# Shaping a minibinder for a Patescibacteria DNA polymerase

How does a small protein cover exposed hydrocarbon when charged groups are scattered all around it? That is the problem posed by this site on a DNA-directed DNA polymerase from the Patescibacteria group, whose sequence here may represent a single domain. Leucines and an isoleucine lie among lysines, an arginine and aspartates, so a binder has to manage both shape and charge. All structures and binding outcomes here are computational estimates, and none has been measured.

Target sequence: MIYLFHGDALKSSRNNLFELKKKHIDIREINGDKLLPKDLESTLGTESLFGNETILIENLFSRLRSKDKDACIELLKNYKGTRDILIWEKKALTKLTTNKLPKDWVVKESKPPALLFNFLDAISPGNLKIALNILANLRSTVDDGLIFIMLSRHISTLIQVKTATSLKLPPWQIGKLKSQASGWESGQLLHFYDSLYEIDKKIKTGNTKLDLGSQLDILLLQVLG

Starting binder, 63 residues: MSRLDEASKEAFKELLEQLASVVKSGNPILRDDKWLREIVRRVFPDEEDFEEFIKAFEERIKK

The two are predicted to dock like this:
Amino acid sequence: MIYLFHGDALKSSRNNLFELKKKHIDIREINGDKLLPKDLESTLGTESLFGNETILIENLFSRLRSKDKDACIELLKNYKGTRDILIWEKKALTKLTTNKLPKDWVVKESKPPALLFNFLDAISPGNLKIALNILANLRSTVDDGLIFIMLSRHISTLIQVKTATSLKLPPWQIGKLKSQASGWESGQLLHFYDSLYEIDKKIKTGNTKLDLGSQLDILLLQVLG
Amino acid sequence: MSRLDEASKEAFKELLEQLASVVKSGNPILRDDKWLREIVRRVFPDEEDFEEFIKAFEERIKK
């Protein structure tokens, strides 16, 4: 059986993988990022000698496009052995990609919870208490890294809506974003986005002793108060 | 005796400066200090460190 775990909610997808790994005695872990078709074909062909070895391949679909990537994926699609193969991806795969997979694969996407989108919708001037209440509840299931990335994308989207940039979104979603963006001045949104960039830079360069979550909390106090 | 190592002393100073700046900007956080305490507790979970920070913060925002 081939299992594919993917999605942007990394904590959830790693948990699903971990629960399945518990059911297997021997697991051979393979980095899919630079996996060669010859090496994969050899690995898939040796299963009968030891019986129970399960194969875990990480980030094969998430690697850069190449003939080697495509060949590895074809080998897995044509696999006829009896061993379980686990595939984990660090990000969500597109529907175009997953729709082309054999239907006998068990494909499980870990999506961000609806509460994360409620948090993003609450990001308006003067809405501090509501936003922080949602954030506190959200943190029981979502890491600050995902929250930060999604908030940064959302602020960028609000800026684009205010500057009349064309967006590939449904009309109802654009209308909702326009309503939210109307509560912000363009300068406020630009400052918010620049502040998010500076937090990311400080974390990555080690120029702060406060973690990402603390930095995010302080920024929200400043911009939503 | 020193209660904080060097990295923790730097975090204390950094958090103190940033939260004092928020208060001086007139942010309504002062009306409900629950959020301030949650932020401080995240950085300083030890009760002695937490109370020392709160005391230093209250001193800082007086003048």

At the start, the binder's helix 1 runs from the target's T208–L210 loop to its I218, L221 and Q222. A connecting loop reaches the target's K129 and L221, while helix 2 meets its L132, N133, L210, D217 and L221. Every target residue discussed is numbered above 100, and every mutation is in the binder. Each trial modifies the incumbent, the best design so far, and is compared with it.

## The connecting loop and the helical face

In trial 1, what happens when I29L moves a side-chain branch in the connecting loop? Result: predicted binding is stronger, and I29L is carried forward. I29 rests against the target's L221, whereas L29 has no lasting partner. Binder L19 gains contact with I218, but N27 loses its hydrogen bond to the L221 backbone. These contacts do not readily explain the gain. Leucine, which branches farther from the backbone, may simply suit the loop better.

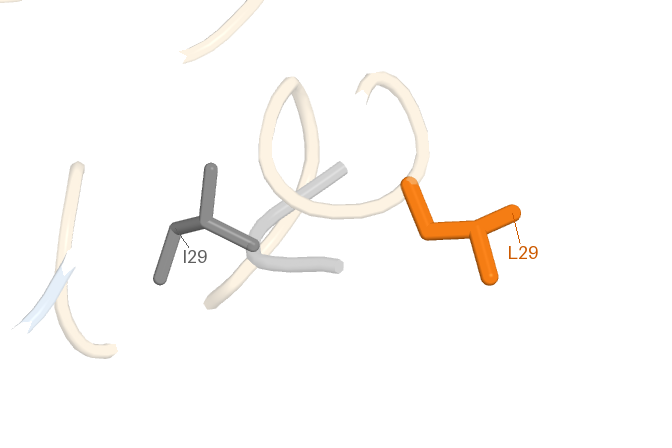
I29L with the old binder overlaid on the new pose, the old side chain gray and the new one orange; target residues are blue in close-ups, but none is near enough to appear here. These views use one predicted model apiece and draw its polar contacts as dashes; the text counts only contacts that most of the models share.

Trial 2 brings A7W+I39L+R42Y: how do these changes to helices 1 and 2 fare? Result: predicted affinity falls sharply, and no reliable bound arrangement emerges. In the incumbent, A7 grazes the target's K209, I39 lies against D217, I218 and L221, and R42 forms a salt bridge with D217 despite the like-charged R139 nearby. Tyrosine cannot supply that positive charge, which is a plausible cost, though the three mutations cannot be separated.

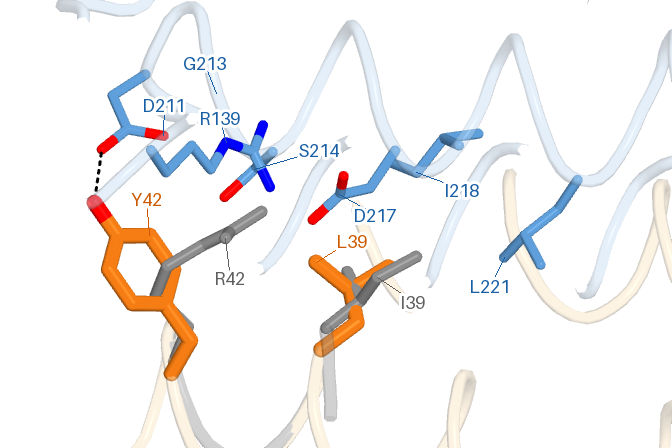
I39L and R42Y, with target residues including R139, D217, I218 and L221.

What about larger or longer hydrophobic side chains, L15F+L19M+I39W, in trial 3? Result: predicted binding is much weaker. On helix 1, F15 keeps the target's L210 and I218 and adds S214, while position 19 trades I218 for L221. On helix 2, W39 keeps D217 and L221 but exchanges I218 for L132. Binder V43 loses L210. The extra bulk may disturb how the helices sit together, so reaching new residues need not mean a better fit.

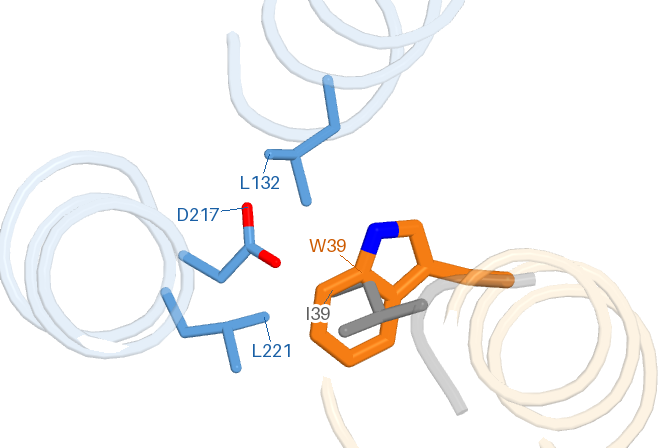
I39W with the old binder overlaid on the new pose, beside target L132, D217 and L221.

## Helix 1 and the target's T208–D211 loop

For trial 4, how does the binder respond to D5S+K13F+V22I? Result: the combination is expected to reduce affinity greatly. Positions 5 and 13 make no sustained target contact before or after. In helix 1, V22 touches the target's L221 and Q222, but I22 keeps only Q222, and binder L29 picks up G225. Such modest shifts hardly account for the drop, and removing charges from the binder's surface may matter too.

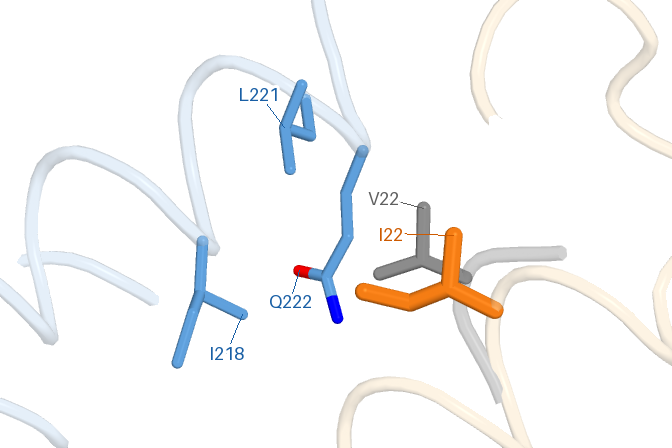
V22I beside target I218, L221 and Q222.

Trial 5 redistributes charge with E10K+L36K+V43D; what follows? Result: predicted affinity falls. K10 loses the salt bridge that E10 makes with the target's K209, and K36 in helix 2 gives up leucine's contact with L221. D43 stays against L210 and adds hydrogen bonds to S214 and the D211 backbone. However, the binder shifts, and its E14 loses hydrogen bonds to T208 and the K209 backbone. The new polar contacts apparently do not repay these losses.

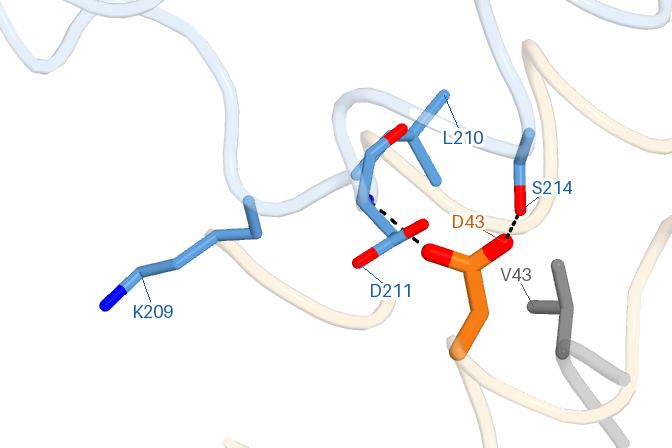
V43D beside target K209, L210, D211 and S214.

What do two conservative helix 1 mutations, A7V+E14D, do in trial 6? Result: predicted binding is far weaker, with no dependable placement on the target. A7 has only a glancing contact with K209. Binder E14, by contrast, lies against T208 and L210 and hydrogen-bonds to T208 and the K209 backbone. Aspartate keeps the charge but is one carbon shorter, so it may not reach those partners. A contribution from valine cannot be excluded.

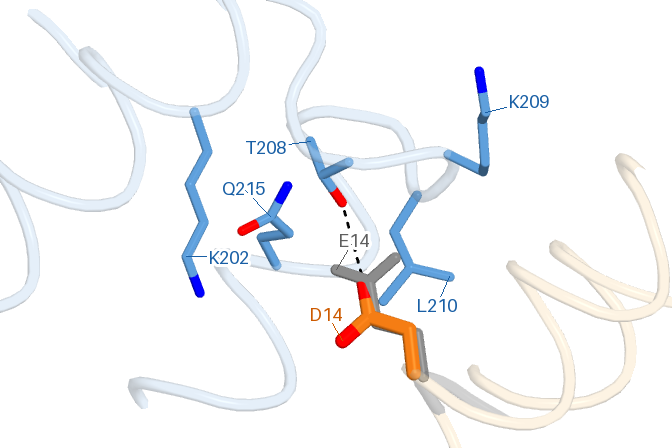
E14D with target residues including T208, K209, L210 and Q215.

In trial 7, where does E10D+L15M leave helix 1? Result: the pair is expected to reduce affinity. D10 still touches the target's K209 but no longer forms the salt bridge. M15 keeps L210 and loses I218, while binder V43 also loses L210. A shorter acid and a more flexible hydrophobic chain probably loosen the fit around this target loop.

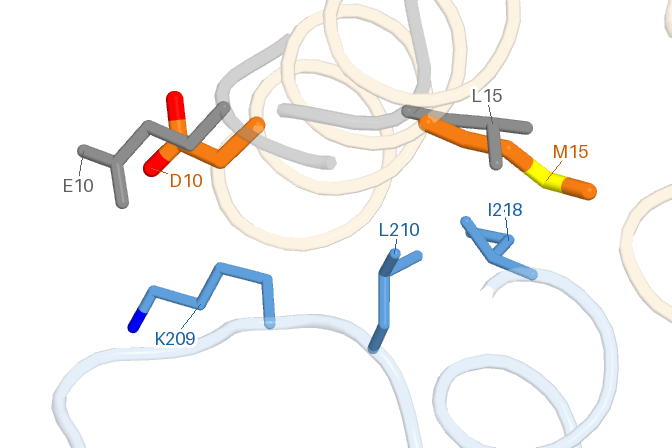
L15M and E10D beside target K209, L210 and I218.

## The periphery and the contact with Q222

Trial 8 turns to helices 2 and 3: what is the effect of D33N+F50L? Result: predicted affinity is essentially unchanged, so the incumbent stays. Neither position holds a target contact in either form. Elsewhere, binder N27 regains the L221 backbone, L29 meets L128 and R42 pairs with D144, while L15 and L19 lose I218 and V22 loses Q222. These gains and losses may roughly cancel.

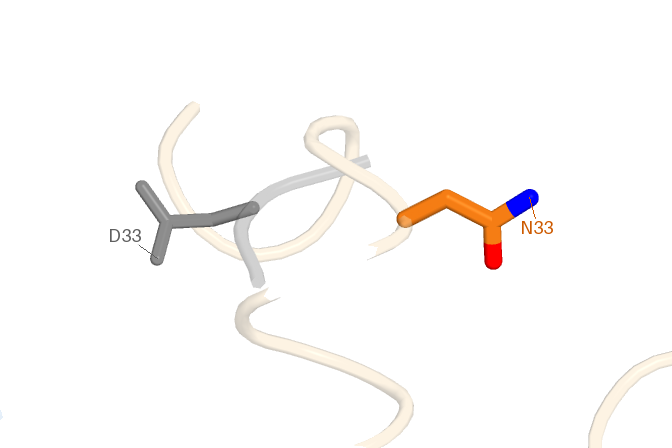
D33N with the old binder overlaid on the new pose and no target residue near enough to show.

And S2E+A20V, in trial 9? Result: predicted affinity rises, and both mutations join the incumbent. Neither position 2, in the opening loop, nor position 20, in helix 1, engages the target before or after, so the contacts offer no explanation. An effect on the binder's own fold or overall charge is possible.

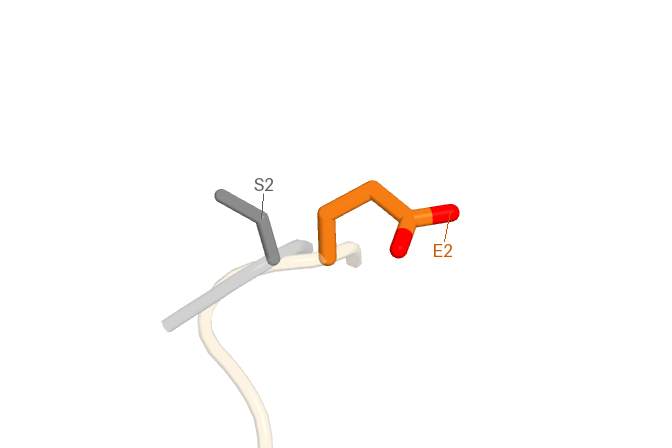
S2E, with no target residue close enough to draw.

What does V22I do on its own in trial 10? Result: predicted binding stays about the same, and the mutation is not retained. Like valine, isoleucine lies against the target's L221 and Q222. Binder A11 gains K209 and E14 adds a hydrogen bond to Q215, while L19 loses I218. The extra carbon seems tolerated, which suggests that V22I alone does not explain trial 4.

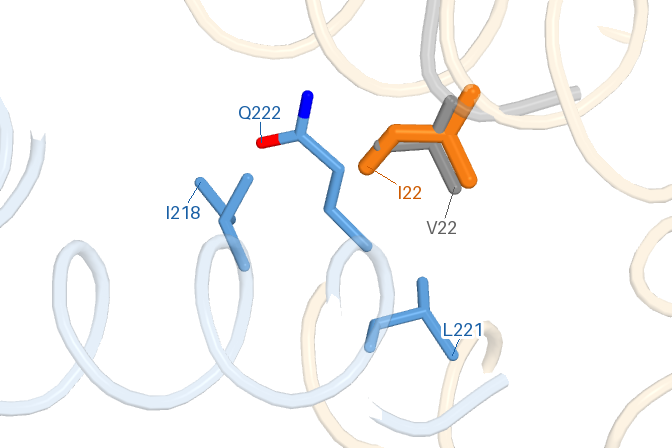
V22I with target I218, L221 and Q222.

Trial 11 pairs a connecting-loop mutation with one in helix 3: how does P28N+F50L compare? Result: it is expected to enhance affinity, and both mutations are kept. Neither position contacts the target consistently, before or after. Beside position 28, N27 recovers its hydrogen bond to the L221 backbone and L29 reaches L128, although N27 loses G225, L19 loses I218 and V22 loses Q222. Replacing rigid proline may let the loop settle differently. Yet the same new contacts appear in trial 8 without a benefit, so the cause remains uncertain.

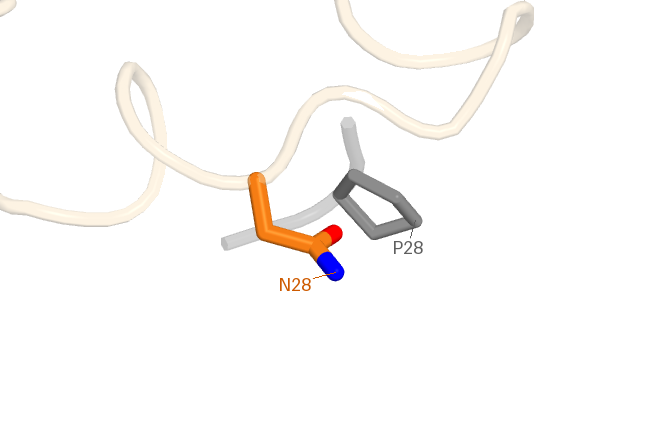
P28N with the old binder overlaid on the new pose and no target residue within drawing distance.

What comes of L4M, near the N-terminus, in trial 12? Result: predicted affinity scarcely moves, and the incumbent remains. Neither leucine nor methionine has a regular target partner here, consistent with a similar hydrophobic side chain making little difference away from the interface.

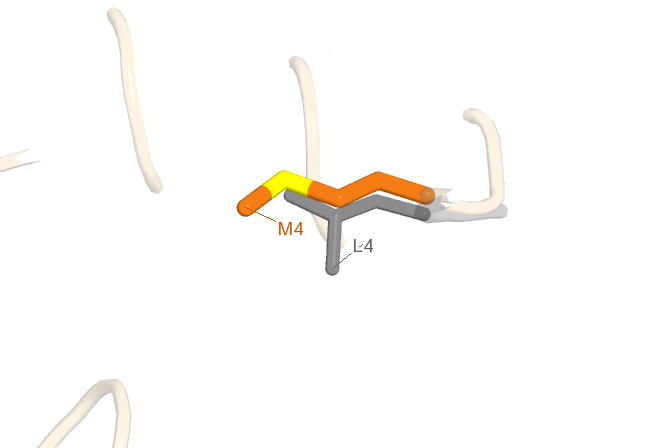
L4M, with no target residue near enough to appear.

In trial 13, how does V22I+E38A+D46K perform? Result: predicted binding is stronger, and all three mutations are carried forward. The incumbent's V22 touches only the target's L221, whereas I22 also reaches Q222. Position 38 in helix 2 and position 46 in the following loop have no persistent target contacts in either design. Their mutations make the binder more positive, which could help near the target's aspartates. Since V22I is neutral in trial 10, it cannot simply be given the credit.

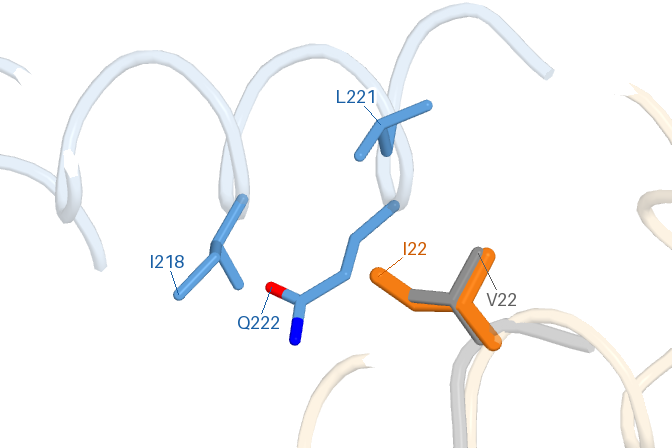
V22I next to target I218, L221 and Q222.

## The charged contacts and the loop beside L128

Trial 14 replaces charged side chains with neutral ones; what does E14M+R42Q do? Result: predicted affinity drops steeply, and the binder cannot be placed with confidence. Methionine cannot reproduce E14's hydrogen bonds to the target's T208 and K209 backbone. The incumbent's R42 lies against R139 and G213 and forms salt bridges with D144 and D217, which uncharged glutamine cannot do. Either loss could be responsible, as could both together.

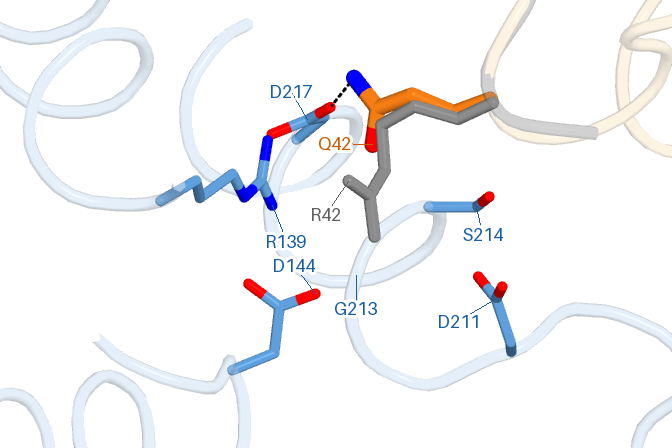
R42Q with target residues including R139, D144, G213 and D217.

What happens with smaller side chains, S21G+L29A, in trial 15? Result: predicted binding is weaker. L29 now nestles against the target's L128 and K129, whereas A29 only brushes L128 and L221. Binder R42 also loses contact with R139. Alanine probably leaves this patch poorly covered. Position 21 stays clear of the target, but glycine there could destabilize helix 1.

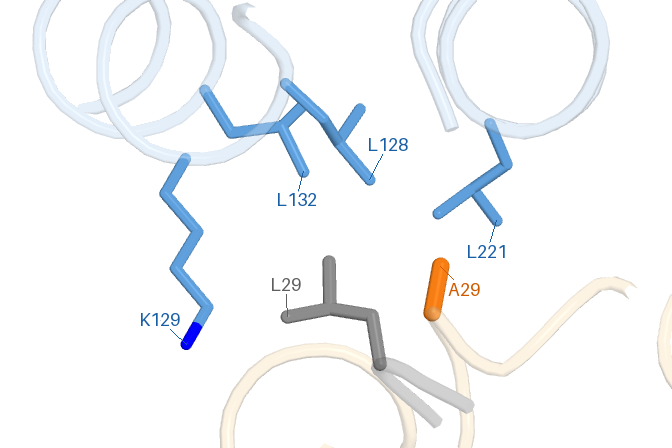
L29A beside target L128, K129, L132 and L221.

How do the polar substitutions A11D+L29Q fare in trial 16? Result: they are expected to reduce affinity severely, and no trustworthy bound structure results. In helix 1, A11 lightly touches the target's K209 and L210, so aspartate may crowd that loop or put charge against hydrocarbon. Glutamine likewise brings a polar amide to where L29 meets L128 and K129. Their separate costs are unknown.

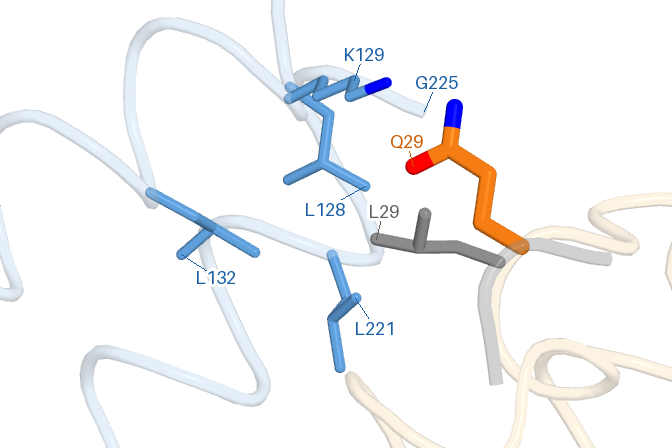
L29Q with target L128, K129, L132, L221 and G225.

For trial 17, what do the larger side chains of A7M+L29Y bring? Result: predicted affinity falls. M7, like alanine, merely skims the target's K209. Y29 keeps L128 and K129 and extends to L132 and L221, while binder R42 loses R139. The ring reaches more of the target but may fit less comfortably than leucine, though M7 could share the cost.

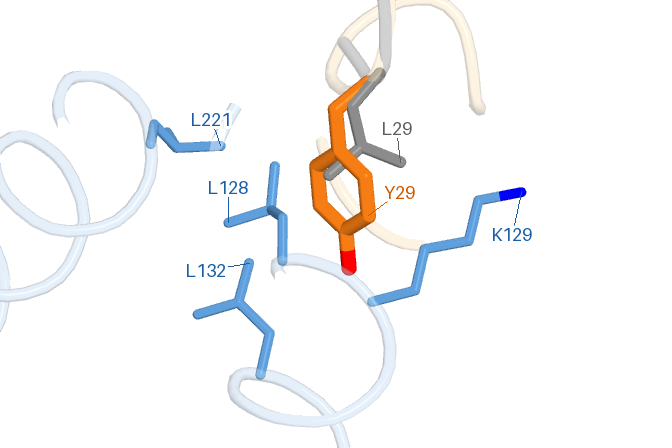
L29Y beside target L128, K129, L132 and L221.

In trial 18, what does E14W do by itself? Result: predicted binding is much weaker. Tryptophan lies against the target's L210 and I218 but gives up the hydrogen bonds to T208 and the K209 backbone. Binder L15 loses L210, Q18 loses I218 and R42 loses R139. This single mutation isolates the importance of position 14. Together with the aspartate and methionine variants, it suggests that the site needs both glutamate's reach and its hydrogen-bonding tip.

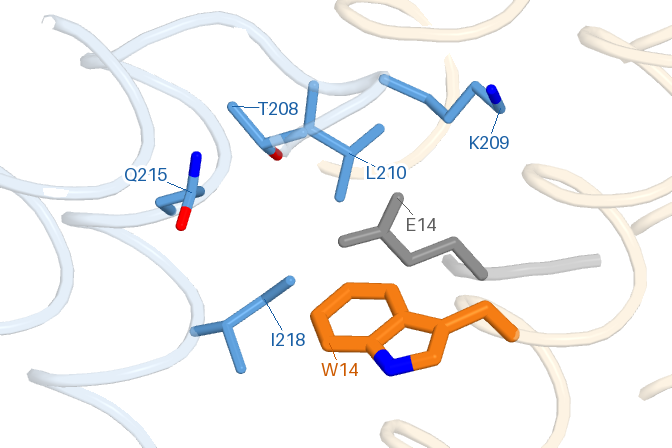
E14W with target T208, K209, L210, Q215 and I218.

## What this target wants from a binder

The overall best design is the one from trial 13, carrying S2E+A20V+V22I+P28N+I29L+E38A+D46K+F50L. Its predicted binding is far stronger than that of the starting design, and its interface is modelled with confidence.

Final binder: MERLDEASKEAFKELLEQLVSIVKSGNNLLRDDKWLRAIVRRVFPKEEDLEEFIKAFEERIKK

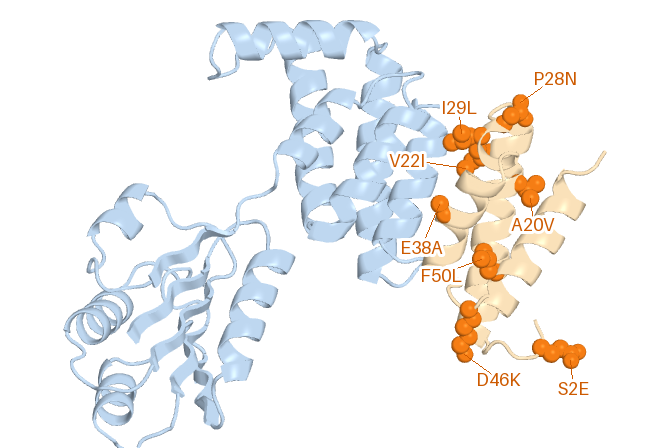
The whole final complex, with the target pale blue, the binder pale orange and side chains that differ from the start as orange spheres.

The predictions favor keeping the polar contacts on both helices. The clearest case is binder E14, which hydrogen-bonds to the target's T208 and K209 backbone. Evidence from combined mutations also supports E10 opposite K209, and a long, positive R42 opposite D144 and D217.

Around these contacts, the predictions favor aliphatic side chains of moderate size: binder L15 and V43 against the target's L210, I39 against D217 and L221, isoleucine or valine at 22 against L221 and Q222, and leucine at 29 against L128 and K129. Binder Q18 covers I218, N27 and L30 meet L221, and W35 spans K129, L132 and N133, though no trial mutates these residues.

The predictions argue against shortening the glutamates, neutralizing R42, putting polar groups at hydrophobic contacts or adding bulk just to touch more of the target. Several retained mutations make no direct target contact, so positions outside the interface also deserve attention.